# Side-chain swaps in a nanobody against a papain-family domain

The target was a peptidase C1A papain C-terminal domain-containing protein from Clupeocephala, possibly a single domain of it.

Target sequence: MCLENGKCLYSVRGKAGYCSDFHILPGGDEGALQAAVASEGPVAVVLNAMLKSFHLSRGGLYNVPNCKAKFINHAVPVVGYGTDAGQDFWLVKNSWGTAWGEEGFIRIARNKNNLCGIASFAVYPTLLFIR

Starting nanobody (VHH): QLQLQESGPGLVKPSETLSLTCTVSGGSISSIYSVSGWIRQPPGKGLEWIGIIFNLELTMYNPSLENRVTISVDTSKNQFSLKLSSVTAADTAVYYCARGDFTKPRSKHRGQGTLVTVSS

Predicted structure:
Amino acid sequence: MCLENGKCLYSVRGKAGYCSDFHILPGGDEGALQAAVASEGPVAVVLNAMLKSFHLSRGGLYNVPNCKAKFINHAVPVVGYGTDAGQDFWLVKNSWGTAWGEEGFIRIARNKNNLCGIASFAVYPTLLFIR
Amino acid sequence: QLQLQESGPGLVKPSETLSLTCTVSGGSISSIYSVSGWIRQPPGKGLEWIGIIFNLELTMYNPSLENRVTISVDTSKNQFSLKLSSVTAADTAVYYCARGDFTKPRSKHRGQGTLVTVSS
Repeated sequence: MCLENGKCLYSVRGKAGYCSDFHILPGGDEGALQAAVASEGPVAVVLNAMLKSFHLSRGGLYNVPNCKAKFINHAVPVVGYGTDAGQDFWLVKNSWGTAWGEEGFIRIARNKNNLCGIASFAVYPTLLFIR
Repeated sequence: QLQLQESGPGLVKPSETLSLTCTVSGGSISSIYSVSGWIRQPPGKGLEWIGIIFNLELTMYNPSLENRVTISVDTSKNQFSLKLSSVTAADTAVYYCARGDFTKPRSKHRGQGTLVTVSS
């Protein structure tokens, strides 16, 4: 929804609006992030990539409780989400080559209290072709 | 405080590259947790986003334009730029630059816009 500080030509309304710049999501709101990824495609986020376990990822769901939201430092697109064996995840494309993670991607636990700060600073470009 | 000003040629010939620069004053483009980008409005049509650069490192482009568009940053001049290659008459529009900074509340800014006409 294009809200008051990002006013559009047709007033602020969900995806029906014609916003003139970019949409900044409510900080920490993983539900809003999920809705945006579902409707808009990739969403730019900043996450905490400081832990060695993150740097050394070779695959698997990343669910490290010590990945705190207050040390976000690395911008990546969230390109999808899903559930595997009852565990919700975010699909993130990283920029560290295909030998890292799951062929350059990482699945990060979703709905786990904003793990790694993944929903803290999220933005997507406003799409004028909302139909 | 923060102000954005578009600059560049108002007339571009078909098949050439449209090149615009956005100069930021009253604040630094080097702020982390920031987004900078470009939007346009063709005559008689709605606004269309072109692309963004997020946190000075992640670029995302409109899929309809992504093969022709480059957004770059020059932190030494406090500027970011747009290049759109292989232009046609369909690229005639008012072009706006825009910027947001997530560390400051209600920190979204847009320039006044500049008309670029693609014509022989």

The site combined target strands carrying F22, I24, V43 to V46, N73 to P77, V123 and P125 with loop residues such as D21, P42 and F121. Numbering is sequential along each chain and follows no antibody scheme.

Nothing was measured: all structures and binding outcomes were computed. Each trial made one or more swaps in the template, the best binder up to that point.

## 1. M60R

In the M60R variant, predicted recognition of the target was far poorer than in the template. The CDR2 methionine had rested against target P42 and A44. The arginine variant could not be placed reliably, so its contacts were unknown, but a charge probably suited this nonpolar patch badly. M60 stayed.

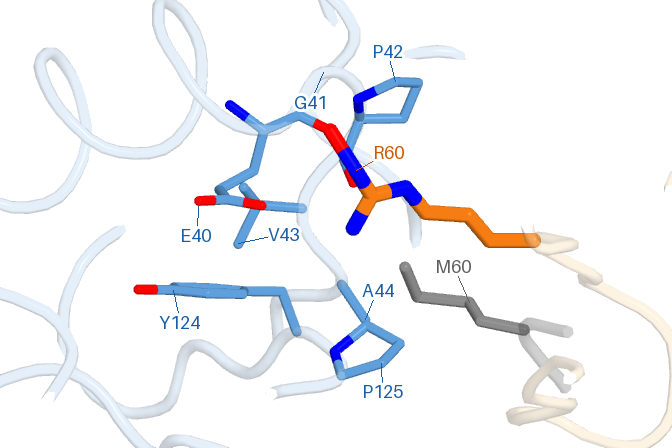
M60R near target P42 and A44, with the old side chain gray, the new one orange and target residues blue. Each close-up shows one of several predicted models, with close polar atoms joined by dashes; the text goes by what most predictions agree on, which may be fewer bonds.

## 2. F54L, G100T and T103K

Together, F54L, G100T and T103K improved predicted affinity. In CDR2, leucine covered target A44, V45, V46, A75 and V123, as phenylalanine had. In CDR3, T100 leaned on target F22, which glycine had only grazed, and K103 brushed target F121, where threonine had lacked a steady partner.

The binder shifted, its V35 reaching target V123 and its K108 losing a hydrogen bond to the F22 backbone. No single swap could take the credit, and all three entered the template.

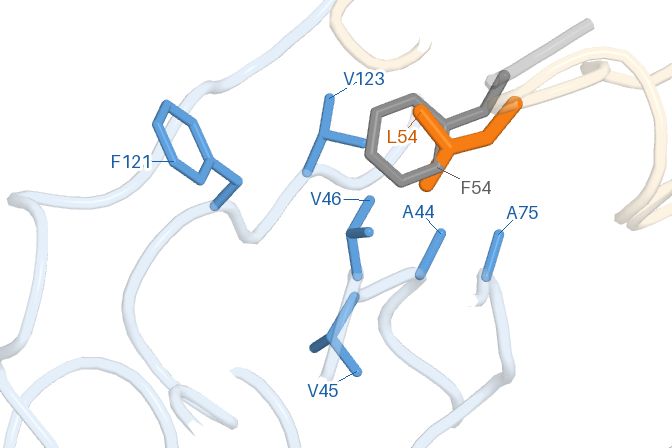
F54L beside target A44, V45, V46, A75 and V123.

## 3. L58F

For L58F, the computed call was weaker binding. L58 in CDR2 had nestled among target A44, A75, V76 and P77, whereas phenylalanine met only P77 and K93. The binder moved, and although its Y33 and F102 gained contacts, its L54 lost target V45 and V46. The ring seemed too bulky for leucine's place, and L58 was retained.

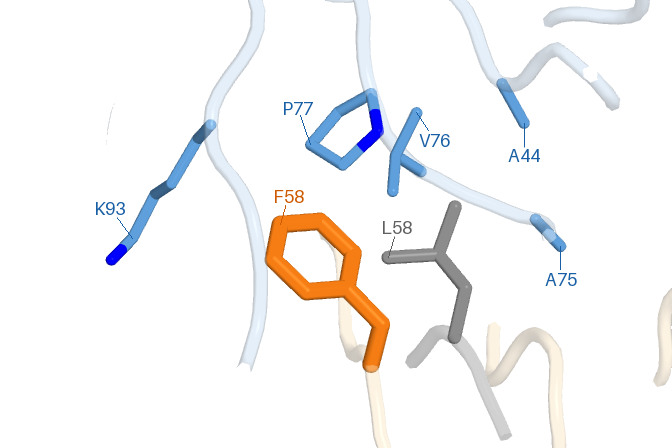
L58F with target A44, A75, V76, P77 and K93.

## 4. T100A and K104Q

Here is what T100A and K104Q did to the binder: they raised its predicted affinity. Alanine kept threonine's contact with target F22, while CDR3 position 104 had no lasting partner before or after. Elsewhere, binder N55 gained a hydrogen bond to the backbone of target N73. That bond may have helped, but the effects of the swaps could not be separated. Both were carried forward.

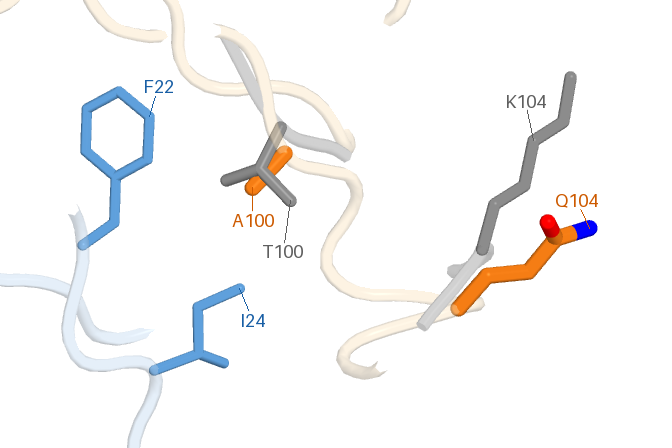
T100A and K104Q with target F22 and I24.

## 5. V35L, G37E and L54F

In the variant carrying V35L, G37E and L54F, modelled recognition was far poorer. In CDR1, L35 held target F22 but lost V123, while E37 pressed on F22 and hydrogen-bonded to target S20. F54 added target F121 and V123 to leucine's contacts.

However, the binder shifted, separating its I52 from target P125 and breaking the bond from its N55 to target N73. Three enlargements together may have crowded the interface, though none could be blamed individually. The template stood.

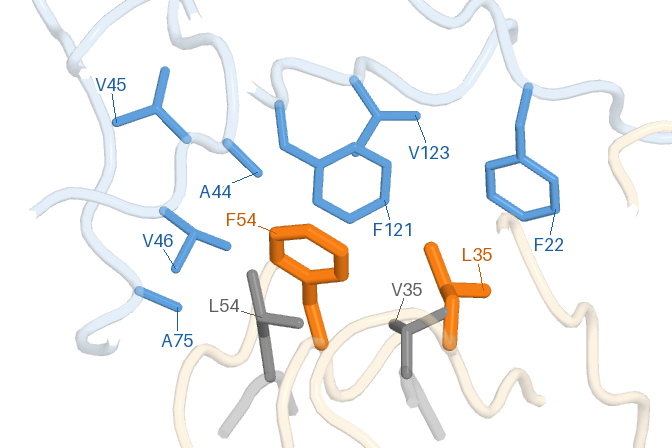
L54F and V35L among target F22, A44, V46, F121 and V123.

## 6. S36W

The S36W swap improved predicted affinity. Serine and tryptophan at this CDR1 position both merely skimmed target F22, so the contacts did not explain the gain. W36 joined the template.

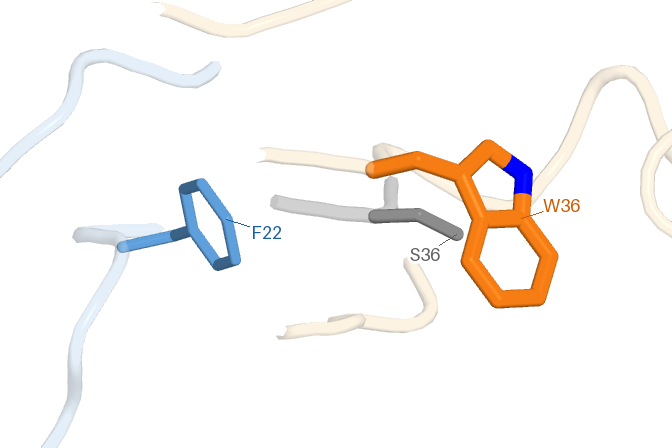
S36W near target F22.

## 7. W36F

For W36F, the computed call was essentially unchanged binding. Phenylalanine, like tropanophan's larger ring system, made only glancing contact with target F22. Either aromatic residue apparently served, perhaps by supporting the nanobody's own structure. The template kept W36.

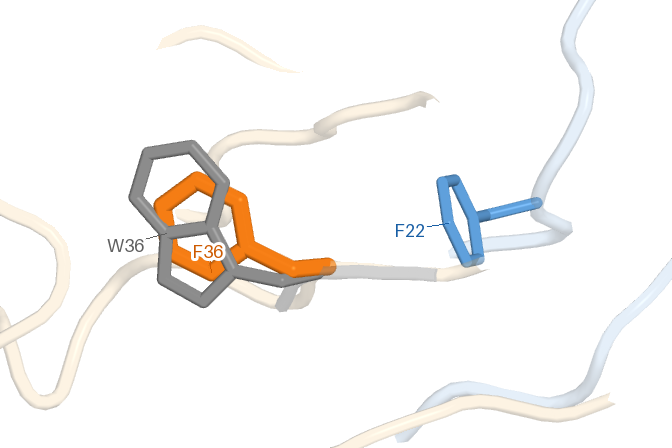
W36F near target F22.

## 8. A100G

What A100G did was raise predicted affinity. Alanine had sat against target F22, whereas glycine only brushed F22 and I24. Binder I39 and K108 gained contact with target D21, while binder I32 left target V46. Removing the methyl group may have given CDR3 room or backbone freedom to settle. Glycine, the starting residue, returned to the template.

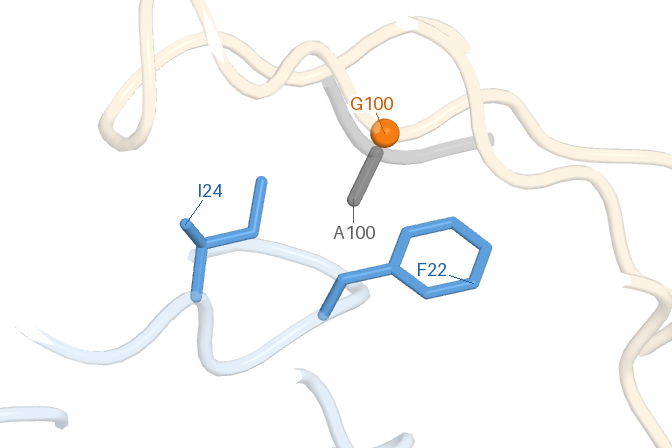
A100G beside target F22 and I24.

## 9. G100A and R106G

With G100A and R106G, predicted recognition was poorer than in the template. Alanine again lay against target F22, and binder K108 lost target D21. At CDR3 position 106, glycine gave up arginine's contact with target Y18 and just grazed target K7. Since alanine had already ranked below glycine at position 100, the cost of R106G itself remained uncertain. Neither swap was kept.

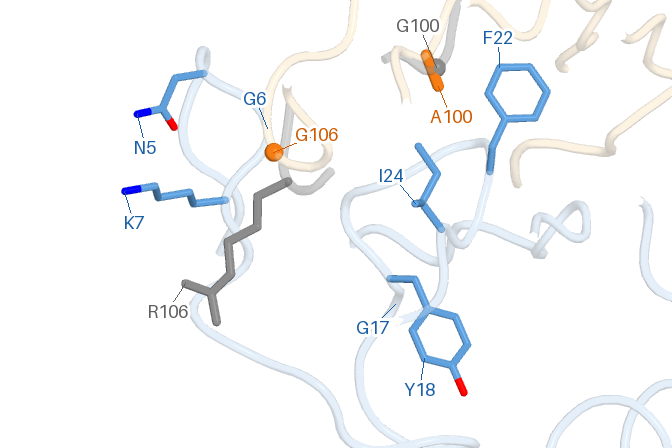
R106G and G100A with target K7, Y18, F22 and I24.

## 10. I52H

The I52H swap weakened predicted affinity. I52 in CDR2 had bridged target F22 and P125, but histidine reached only F22. Binder V35 also lost target V123, and binder I39 and K108 lost target D21. A polar ring was probably a poor substitute for an aliphatic chain between these nonpolar residues. I52 remained.

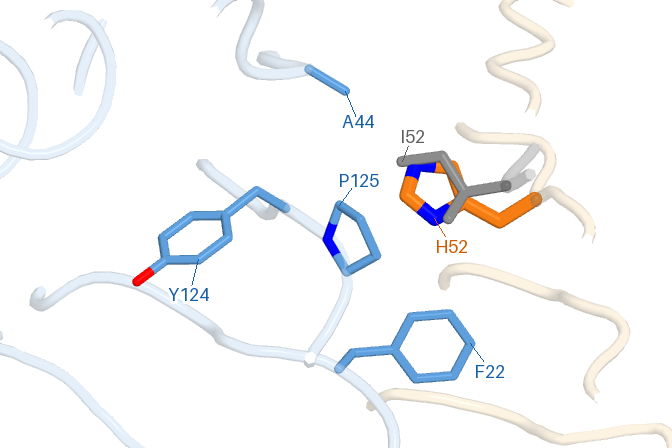
I52H with target F22, A44, Y124 and P125.

## 11. M60W

For M60W, the computed call was far weaker binding. Tryptophan kept methionine's contacts with target P42 and A44 and added V43, but the salt bridge between binder framework residue R110 and target D21 disappeared. Taken with M60R, this suggested a position with little tolerance for larger side chains, charged or aromatic. The swap was dropped.

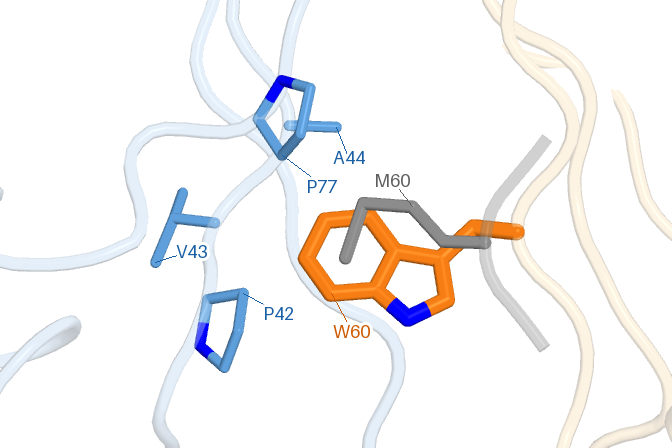
M60W beside target P42, V43, A44 and P77.

## 12. E57L

Here is what E57L did: it sharply lowered predicted affinity. The CDR2 glutamate had hydrogen-bonded to target H74 and the backbone of A75, while leucine found no stable contact. The nearby bond from binder N55 to target N73 also vanished. This strand appeared to reward hydrogen bonding, which a hydrocarbon side chain cannot supply. E57 stayed.

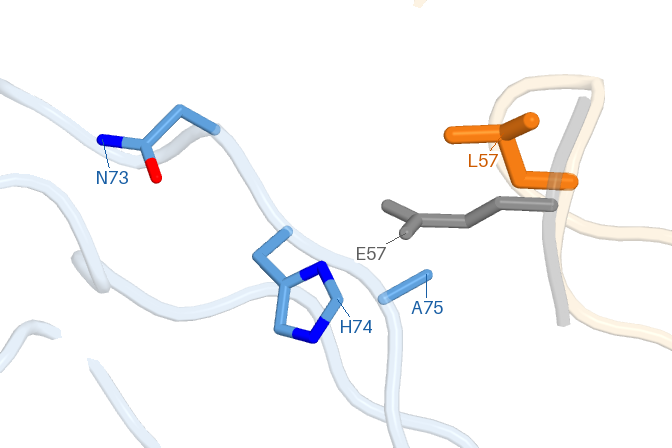
E57L with target N73, H74 and A75.

## 13. V35F

In the V35F variant, modelled recognition was far poorer. Phenylalanine reached target I24 as well as valine's partners, F22 and V123, but the binder was displaced. Its I39 lost target D21, its A98 lost F22, and its N55 lost the bond to N73. The larger CDR1 side chain probably acted as a wedge, and the template kept valine.

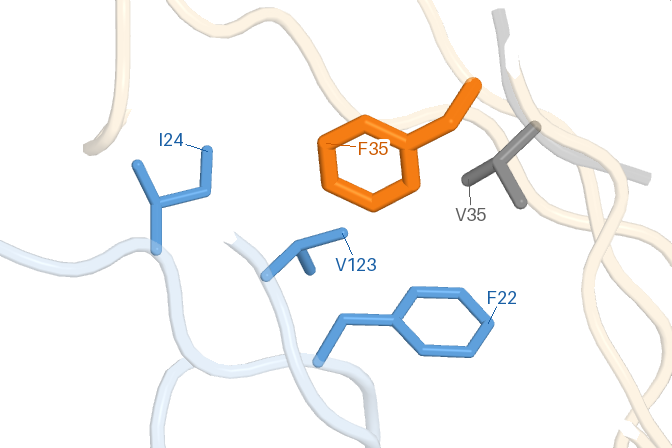
V35F among target F22, I24 and V123.

## 14. I52M

The I52M swap left predicted affinity about as it was. Methionine preserved the contacts with target F22 and P125 and added V123 without evident benefit. Set beside histidine, it suggested that a nonpolar chain spanning F22 and P125 was what mattered. The template was unchanged.

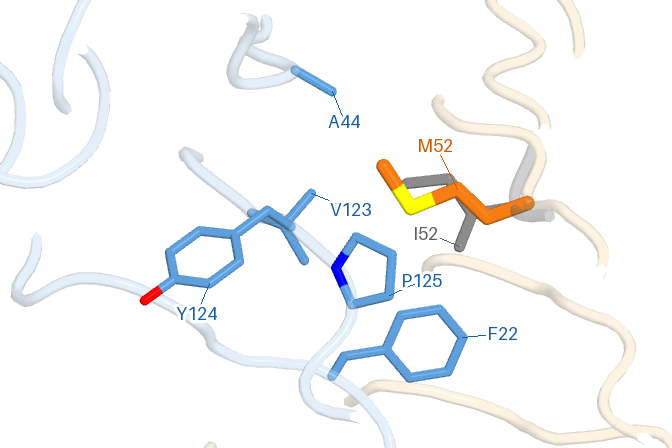
I52M with target F22, V123 and P125.

## 15. G100R

For G100R, the computed call was far weaker binding. Where glycine had hardly met the target, arginine formed a salt bridge with D21, hydrogen-bonded to the F22 backbone and lay along I24. Yet the binder shifted, parting its V35 from target F22, its W49 from L127 and its R106 from Y18. Attractive local chemistry apparently came at the expense of the wider fit, and G100 stayed.

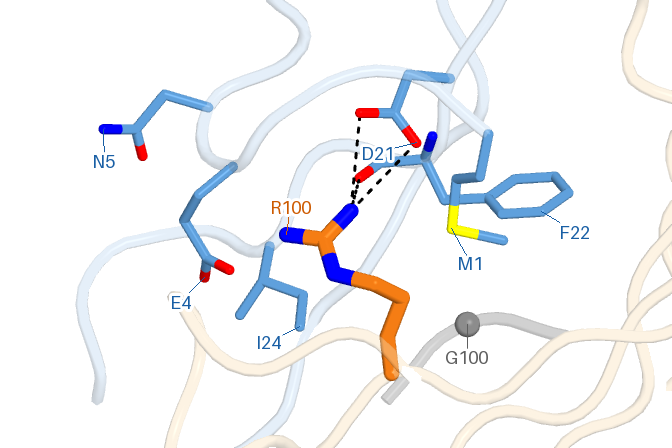
G100R with target D21, F22 and I24.

## The best design

The template from trial 8 was the best overall, with a confidently modelled interface and far better predicted binding than the start. It carried S36W, F54L, T103K and K104Q.

Final sequence: QLQLQESGPGLVKPSETLSLTCTVSGGSISSIYSVWGWIRQPPGKGLEWIGIILNLELTMYNPSLENRVTISVDTSKNQFSLKLSSVTAADTAVYYCARGDFKQPRSKHRGQGTLVTVSS

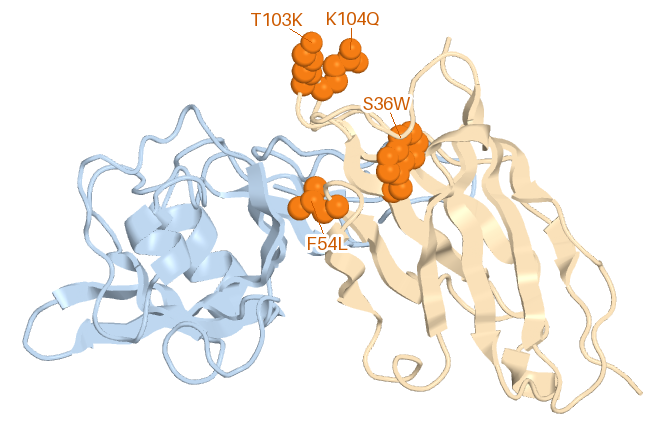
The whole final complex, with the target pale blue, the binder pale orange and side chains that differ from the start as orange spheres.

## What this target wants from a binder

The predictions favored moderately sized nonpolar side chains across the target's strands: binder V35 on F22 and V123, isoleucine or methionine at 52 on F22 and P125, L58 on A44 and A75 to P77, and M60 on P42 and A44. Binder L54 fitted this pattern, although it was never tested alone. Beside them, the predictions favored binder E57 as a hydrogen-bond partner for target H74 and A75. Binder W49, F102 and R110 also carried the modelled interface but were never varied.

Two binder positions mattered despite little direct contact, with an aromatic residue favored at 36 and glycine at 100. The swaps to avoid were large rings at 35, 58 or 60, arginine at 60 or 100, histidine at 52 and leucine at 57. Predicted binding generally fared better when the overall fit was preserved than when a larger side chain reached for extra contacts.